Mutating a minibinder against a bacterial DUF5348 protein

The target is a bacterial DUF5348 domain-containing protein: MKQGALIFDERTDRYDIRFDLADYYGGLHCGQRFDVMVGGRWKPTRIEYAADWYLVGIRADDLNGLRVRIWCGFTCGGW

The starting minibinder is: NKFLDKAINKLNKPWIKLGKIIHRGMQLVKKNKPSEKFRKKAKKILKILQEIVNILDEMMDILEEIKDELEAQ

A model of the two together, with the target as the first chain:
């Protein structure tokens, strides 16, 4: 699993995960599952889009910067 | 343990803020295409900020391990 910050990518109008300075997941799509840190605990969730992007079962005013963790192999980050 | 949950959450807040600053800073460097000298200085600052984020990650990971050990008892 890799941990990173949810960040909104204005170029694609999608959220992405930044793992490190130059290490990105590559853009999240509807139905993507990962864990989010809320109140000191990891909670499983899924990102979706309706009126705006949201995490299923998670109350958050702003998704930017949220600490997340996702399973990914060597291909995360595009190298 | 609600005390450990609170501690992790208190460290998580600055972690989130620093991550946003790093991302915004990286985008500004890419967009403005500053001089090589300025770019080098900007990248150095962003690297230091990322090191602070990594320290916060380590601190929160340790607190999570302690929480897991206490719950196993």
């Amino acid at each position: 699993m890799k941990q990173g910050a949810l960040i909104f990518d204005e170029r694609t109008d999608r959220y992405d995960i930044r793992f490190d300075l130059a290490d990105y997941y590559g853009g999240l799509h509807c139905g993507q599952r990962f864990d989010v840190m809320v109140g000191g605990r990891w909670k499983p969730t899924r990102i979706e889009y309706a009126a705006d992007w949201y995490l299923v079962g998670i109350r958050a005013d702003d998704l930017n910067g949220l600490r997340v963790r996702i399973w990914c192999g060597f291909t995360c980050g595009g190298w | 343990n609600k005390f450990l949950d609170k501690a992790i959450n208190k460290l998580n807040k600055p972690w989130i803020k620093l991550g946003k600053i790093i991302h915004r800073g990286m985008q500004l460097v890419k967009k403005n295409k500053p001089s090589e000298k300025f770019r080098k200085k900007a990248k150095k600052i962003l690297k230091i900020l990322q090191e602070i984020v990594n320290i916060l990650d380590e601190m929160m990971d340790i607190l999570e391990e302690i929480k897991d050990e206490l719950e196993a008892q």

Every structure and binding outcome described here is a computational prediction, not a measurement.

Round 1 makes N12->Q in the binder's first helix, and computed binding goes down sharply. N12 only grazes the target's M37 and R67, yet with glutamine the binder cannot be placed reliably on the target. Both side chains end in an amide, so the extra length is the likely problem.

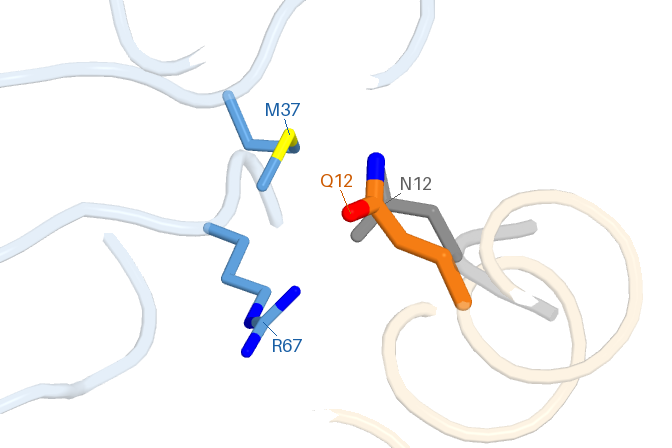
N12->Q beside target M37 and R67, with the old side chain in gray, the new one in orange and target residues in blue. The close-ups each come from a single predicted structure, whose polar contacts are dashed; a bond that most other predictions lack is treated as absent in the text.

Round 2 tries N12->W, which is predicted to impair binding severely. Again no dependable bound arrangement emerges. Tryptophan can in principle lie against methionine or arginine, but with two larger replacements failing, the space beside target M37 and R67 seems to suit a small residue.

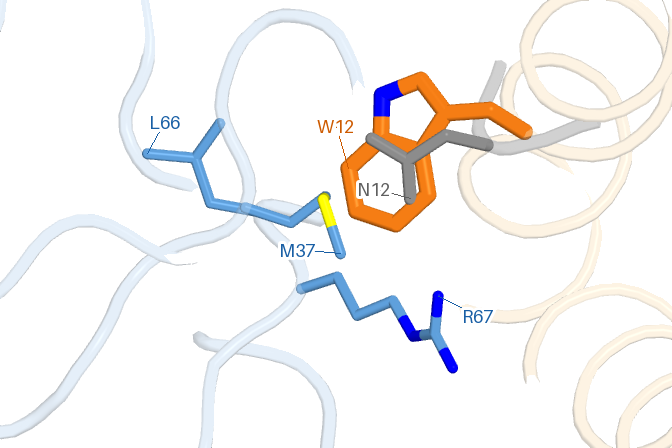
N12->W with target M37, L66 and R67.

In round 3, D5->K near the start of helix 1 sends computed binding far down. The aspartate rests against target R41 and forms a salt bridge with it. The lysine variant yields no trustworthy complex to inspect, but it probably turns that attraction into repulsion.

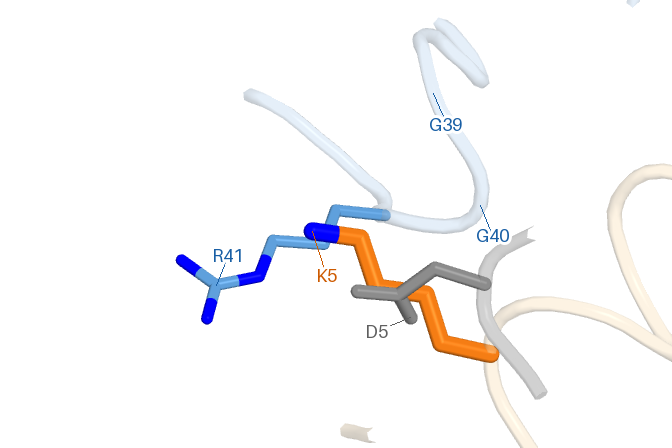
D5->K with target G39, G40 and R41.

Round 4 puts M26->P into helix 1 and is predicted to impair binding. Methionine lies against target L21 and Y24, whereas proline holds no steady contact, and binder K47 loses touch with L21 too. Proline lacks the backbone NH that a helix uses for hydrogen bonding, so it may distort the helix as well as remove nonpolar surface.

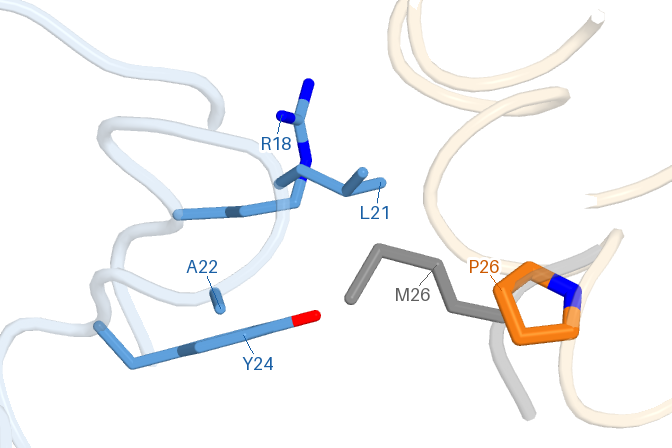
M26->P with target R18, L21, A22 and Y24.

Round 5 makes K67->R in helix 2, and computed binding goes up sharply. Both residues hydrogen-bond to the backbone of target G40 and sit near the like charge of target R41. Arginine also packs against R41, while binder N12 settles against the target's own R67. The flat ends of two arginines can stack despite their charge, which may explain the gain. This variant becomes the incumbent, the design on which further mutations are made.

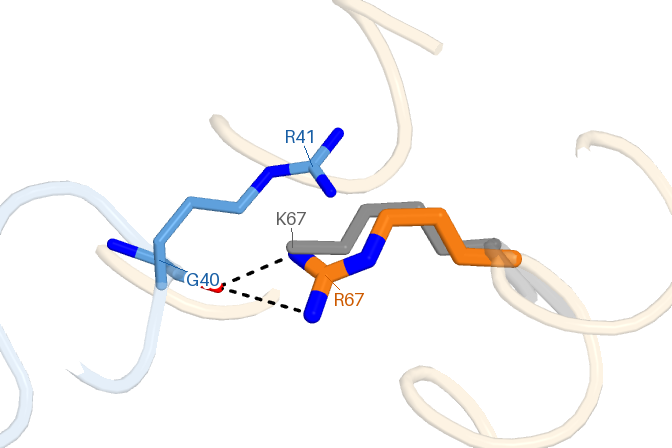
K67->R with target G40 and R41.

With H23->A in helix 1, round 6 leaves computed binding about level. Alanine keeps the histidine's contact with target I7, although binder M26 slips off target Y24. The ring appears dispensable, but removing it brings no advantage, and H23 stays.

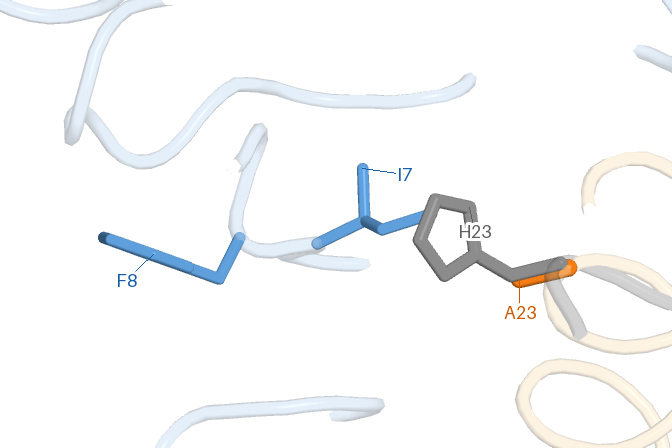
H23->A with target I7 and F8.

Round 7, M60->Q in helix 2, is predicted to impair binding. Glutamine lies against target R67 as methionine does and even adds a hydrogen bond to it, but binder N12 loses its contact with that arginine. The new bond may not repay the cost of taking a polar amide out of water.

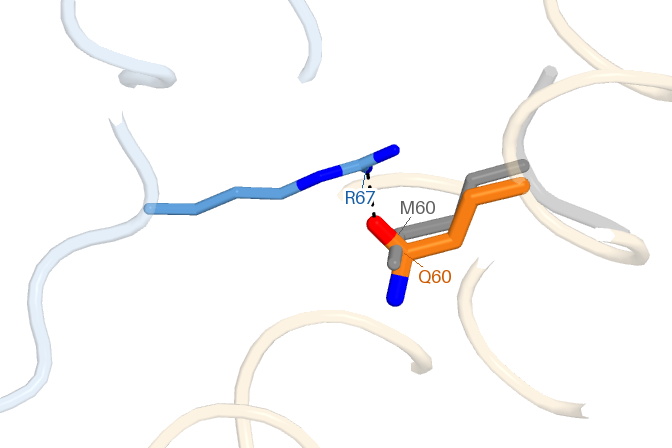
M60->Q with target R67.

Round 8 tests Q50->H in helix 2, and computed binding goes down. Both residues touch target D20 and L21, but the hydrogen bond moves from target R18 to D20. Binder G19 and H23 gain hydrogen bonds, while binder K20 loses one and M26 leaves target L21 and Y24. The rigid ring seems to shift the neighboring interface at a net cost.

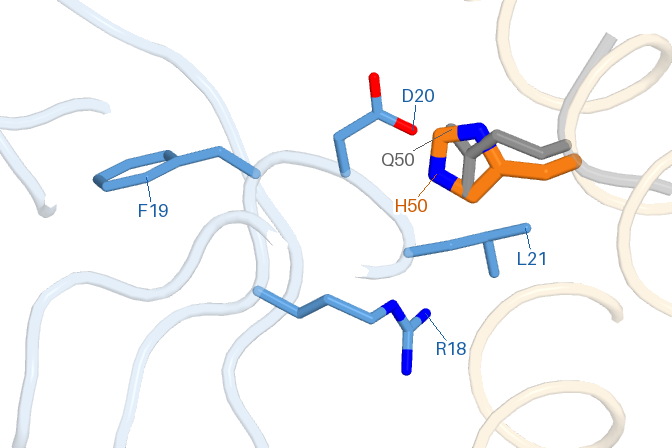
Q50->H with target R18, F19, D20 and L21.

Round 9 combines D5->H/K31->H/L46->V across both helices, and computed binding drops steeply. H5 trades the salt bridge with target R41 for a hydrogen bond to the G39 backbone and packing along that loop. H31 loses a faint contact with target E10, V46 packs against target L21, and binder K20 and Q50 each lose a hydrogen bond. The missing salt bridge is a plausible culprit given round 3, though the mutations cannot be judged separately.

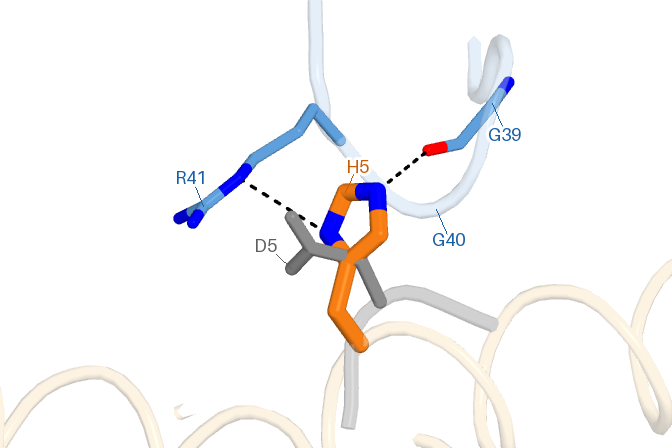
D5->H with target G39, G40 and R41.

In round 10, G19->Q in the middle of helix 1 is predicted to improve binding. Glycine hardly reaches target R18. Glutamine hydrogen-bonds to it through both backbone and side chain, and rests against target A5. Filling this gap apparently outweighs the contacts that binder K20 loses with target N64 and G65, and M26 with target Y24. Glutamine also favors a helix more than glycine does. Q19 joins R67 in the incumbent.

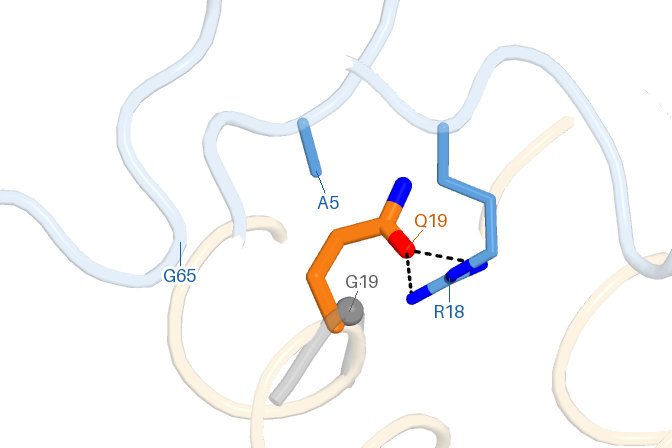
G19->Q with target A5, R18 and G65.

Round 11 brings K20->E/M60->I/R67->P, and computed binding goes down a long way. On helix 1, E20 faces target D62 with a like charge where lysine made a salt bridge. On helix 2, I60 only skims target M37 and R67, and P67 lets go of target G40 and R41. Binder D61 and E64 lose contacts too. Charge repulsion, poorer packing and a proline in a helix could each contribute.

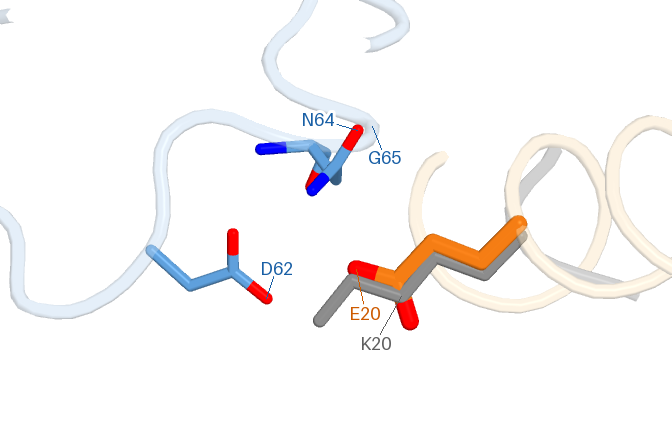
K20->E with target D62, N64 and G65.

Round 12 makes K20->F alone, which is predicted to impair binding heavily. Phenylalanine still touches target N64, and binder W15 gains a contact with target L66, but the salt bridge to target D62 is gone. Together with round 11, this suggests that this target loop needs a positive partner more than nonpolar bulk.

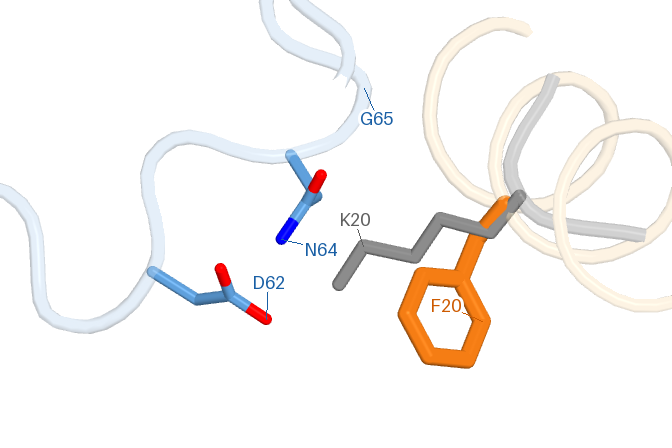
K20->F with target D62, N64 and G65.

In round 13, D61->S in helix 2 leaves computed binding essentially unchanged. Aspartate hydrogen-bonds to target Q3 and forms a salt bridge with target R67, which serine merely brushes. Binder D57 and E64 also pair with that arginine and may cover the loss. The incumbent keeps D61.

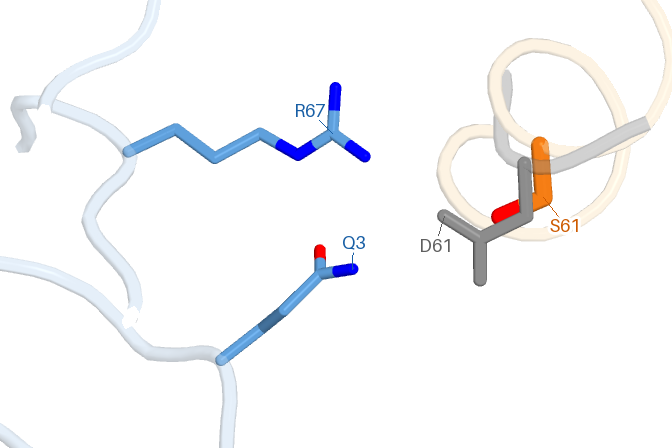
D61->S with target Q3 and R67.

Round 14 applies M26->L/D57->A/I62->K, and computed binding goes up. On helix 1, leucine sits against target R18 and L21, which methionine by now only grazes. On helix 2, A57 gives up a salt bridge with target R67, and position 62 makes no lasting target contact either way. Snugger leucine packing is a reasonable explanation, but no variant isolates it. All three mutations enter the incumbent.

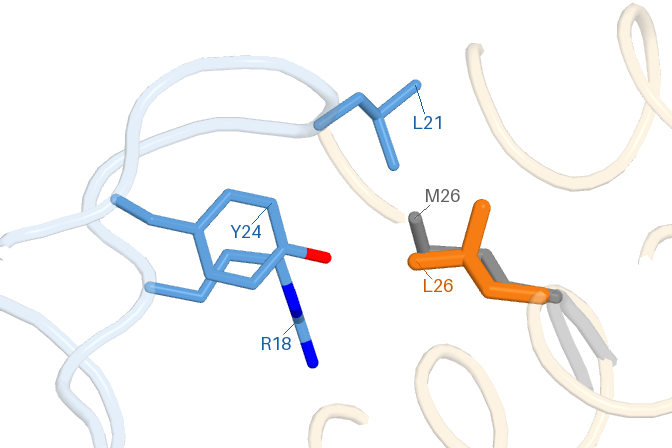
M26->L with target R18, L21 and Y24.

Round 15 tries I16->T in helix 1, with little change in computed binding. Isoleucine lies across target G65 and L66. Threonine loses L66 but stays against G65 and hydrogen-bonds to its backbone. The exchange looks roughly even, and I16 is retained.

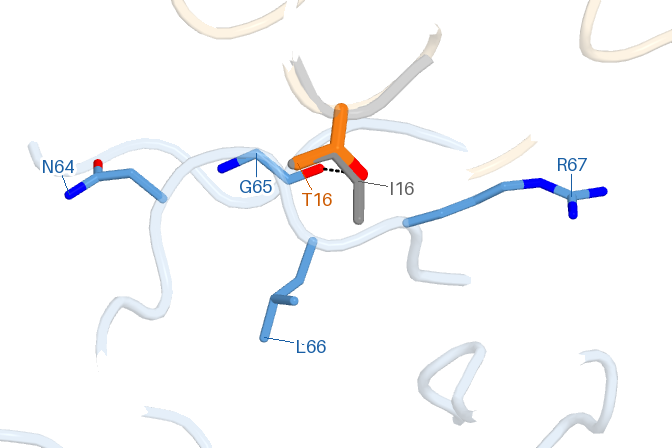
I16->T with target N64, G65, L66 and R67.

Round 16, I22->Y/D61->Y/E64->L, is predicted to impair binding greatly. In the incumbent, I22 on helix 1 leans on target R18, while D61 and E64 on helix 2 pair with target R67 and hydrogen-bond to target Q3 and W42, respectively. The variant has no reliable placement, so its contacts are unknown. With D57 already gone, it removes that arginine's remaining acidic partners, and the bulky tyrosines may also crowd the interface.

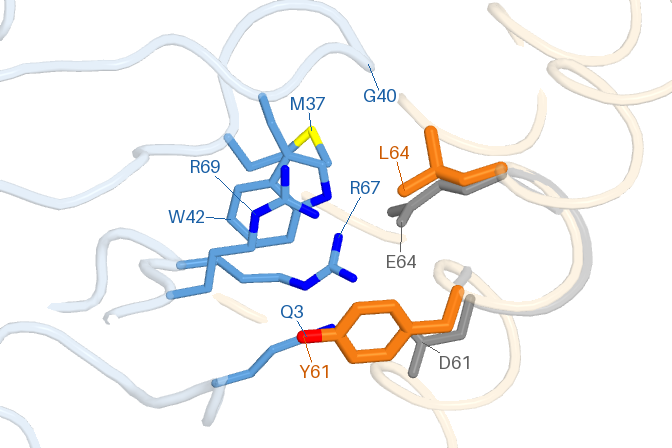
E64->L and D61->Y, with the variant laid onto the earlier design's pose, beside target Q3, M37, G40, W42, R67 and R69.

Round 17 introduces K30->R/K47->A/Q50->M, and computed binding holds about steady. On helix 1, R30 adds packing against target R11 while still facing its like charge. On helix 2, A47 skims target L21 as lysine did, and M50 keeps L21 but loses target D20. Binder N12 also comes away from target R67. Small gains and losses may cancel, and the incumbent stands.

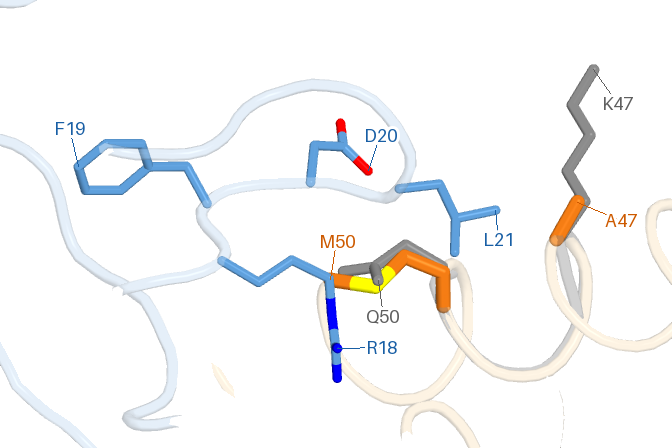
Q50->M and K47->A with target R18, F19, D20 and L21.

In round 18, Q19->W in helix 1 takes computed binding down sharply. Tryptophan packs against target A5, R18 and F19 but makes neither of glutamine's hydrogen bonds to R18. Binder N12, I16 and I22 also lose their contacts with target M37, L66 and R18, respectively. The gap that glutamine fills seems too small for this ring, which may lever the helix away.

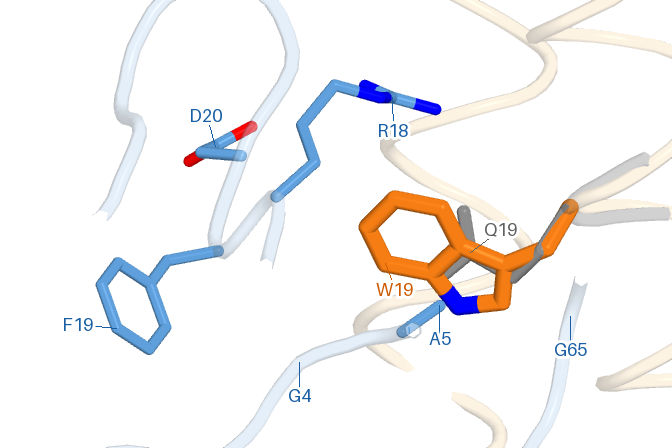
Q19->W with target residues including A5, R18 and F19.

Round 19 makes E64->N in helix 2 and is predicted to leave binding much the same. Glutamate packs against and hydrogen-bonds to target W42 and pairs with target R67, while the shorter asparagine only brushes target M37, G40 and W42. The contacts do not explain why this costs so little, though binder D61 may compensate. E64 stays.

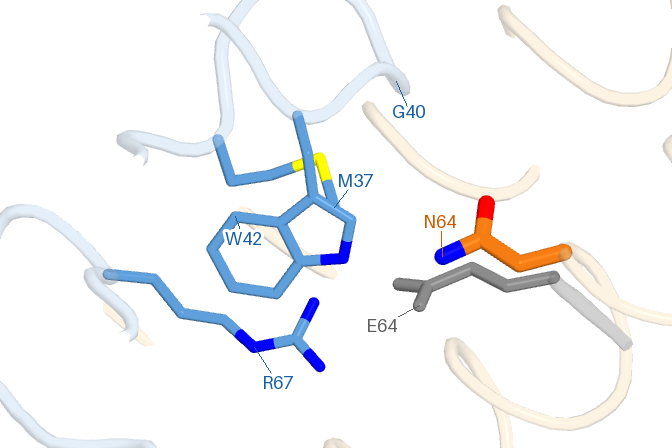
E64->N with target M37, G40, W42 and R67.

The best design overall is the incumbent from round 14, which carries G19->Q/M26->L/D57->A/I62->K/K67->R. Its interface is modelled with confidence, and it is predicted to bind far better than the start: NKFLDKAINKLNKPWIKLQKIIHRGLQLVKKNKPSEKFRKKAKKILKILQEIVNILAEMMDKLEEIRDELEAQ

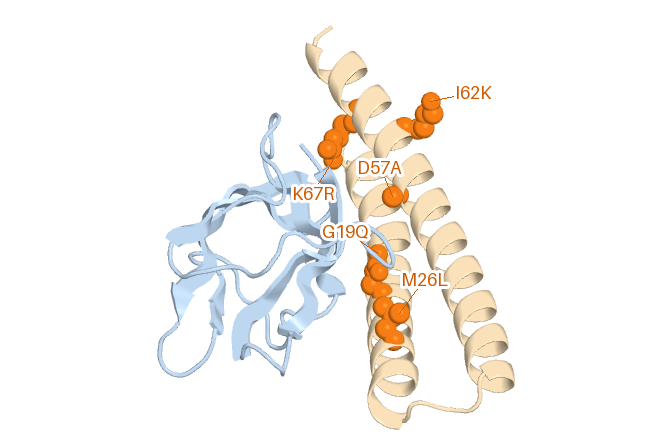
The whole final complex, with the target in pale blue, the binder in pale orange and side chains that differ from the start as orange spheres.

Along the binder's first helix, the predictions favor matched charges and closely fitted sizes. They prefer an acid at 5 for target R41, a base at 20 for target D62, a small asparagine at 12 beside target M37 and R67, and a glutamine at 19 to hydrogen-bond with target R18. Binder I8, W15, I16, I22 and L26 supply nonpolar packing, although I8 and W15 are untested and threonine serves about as well at 16.

On the second helix, they favor arginine at 67 against target G40 and R41, methionine over glutamine at 60, and glutamine over histidine at 50. The acids around target R67 appear individually expendable, but keeping at least one looks prudent. The changes to avoid, by these predictions, are larger residues at binder position 12, tryptophan at 19, loss or reversal of the charges at 5 and 20, and proline where the helices meet the target.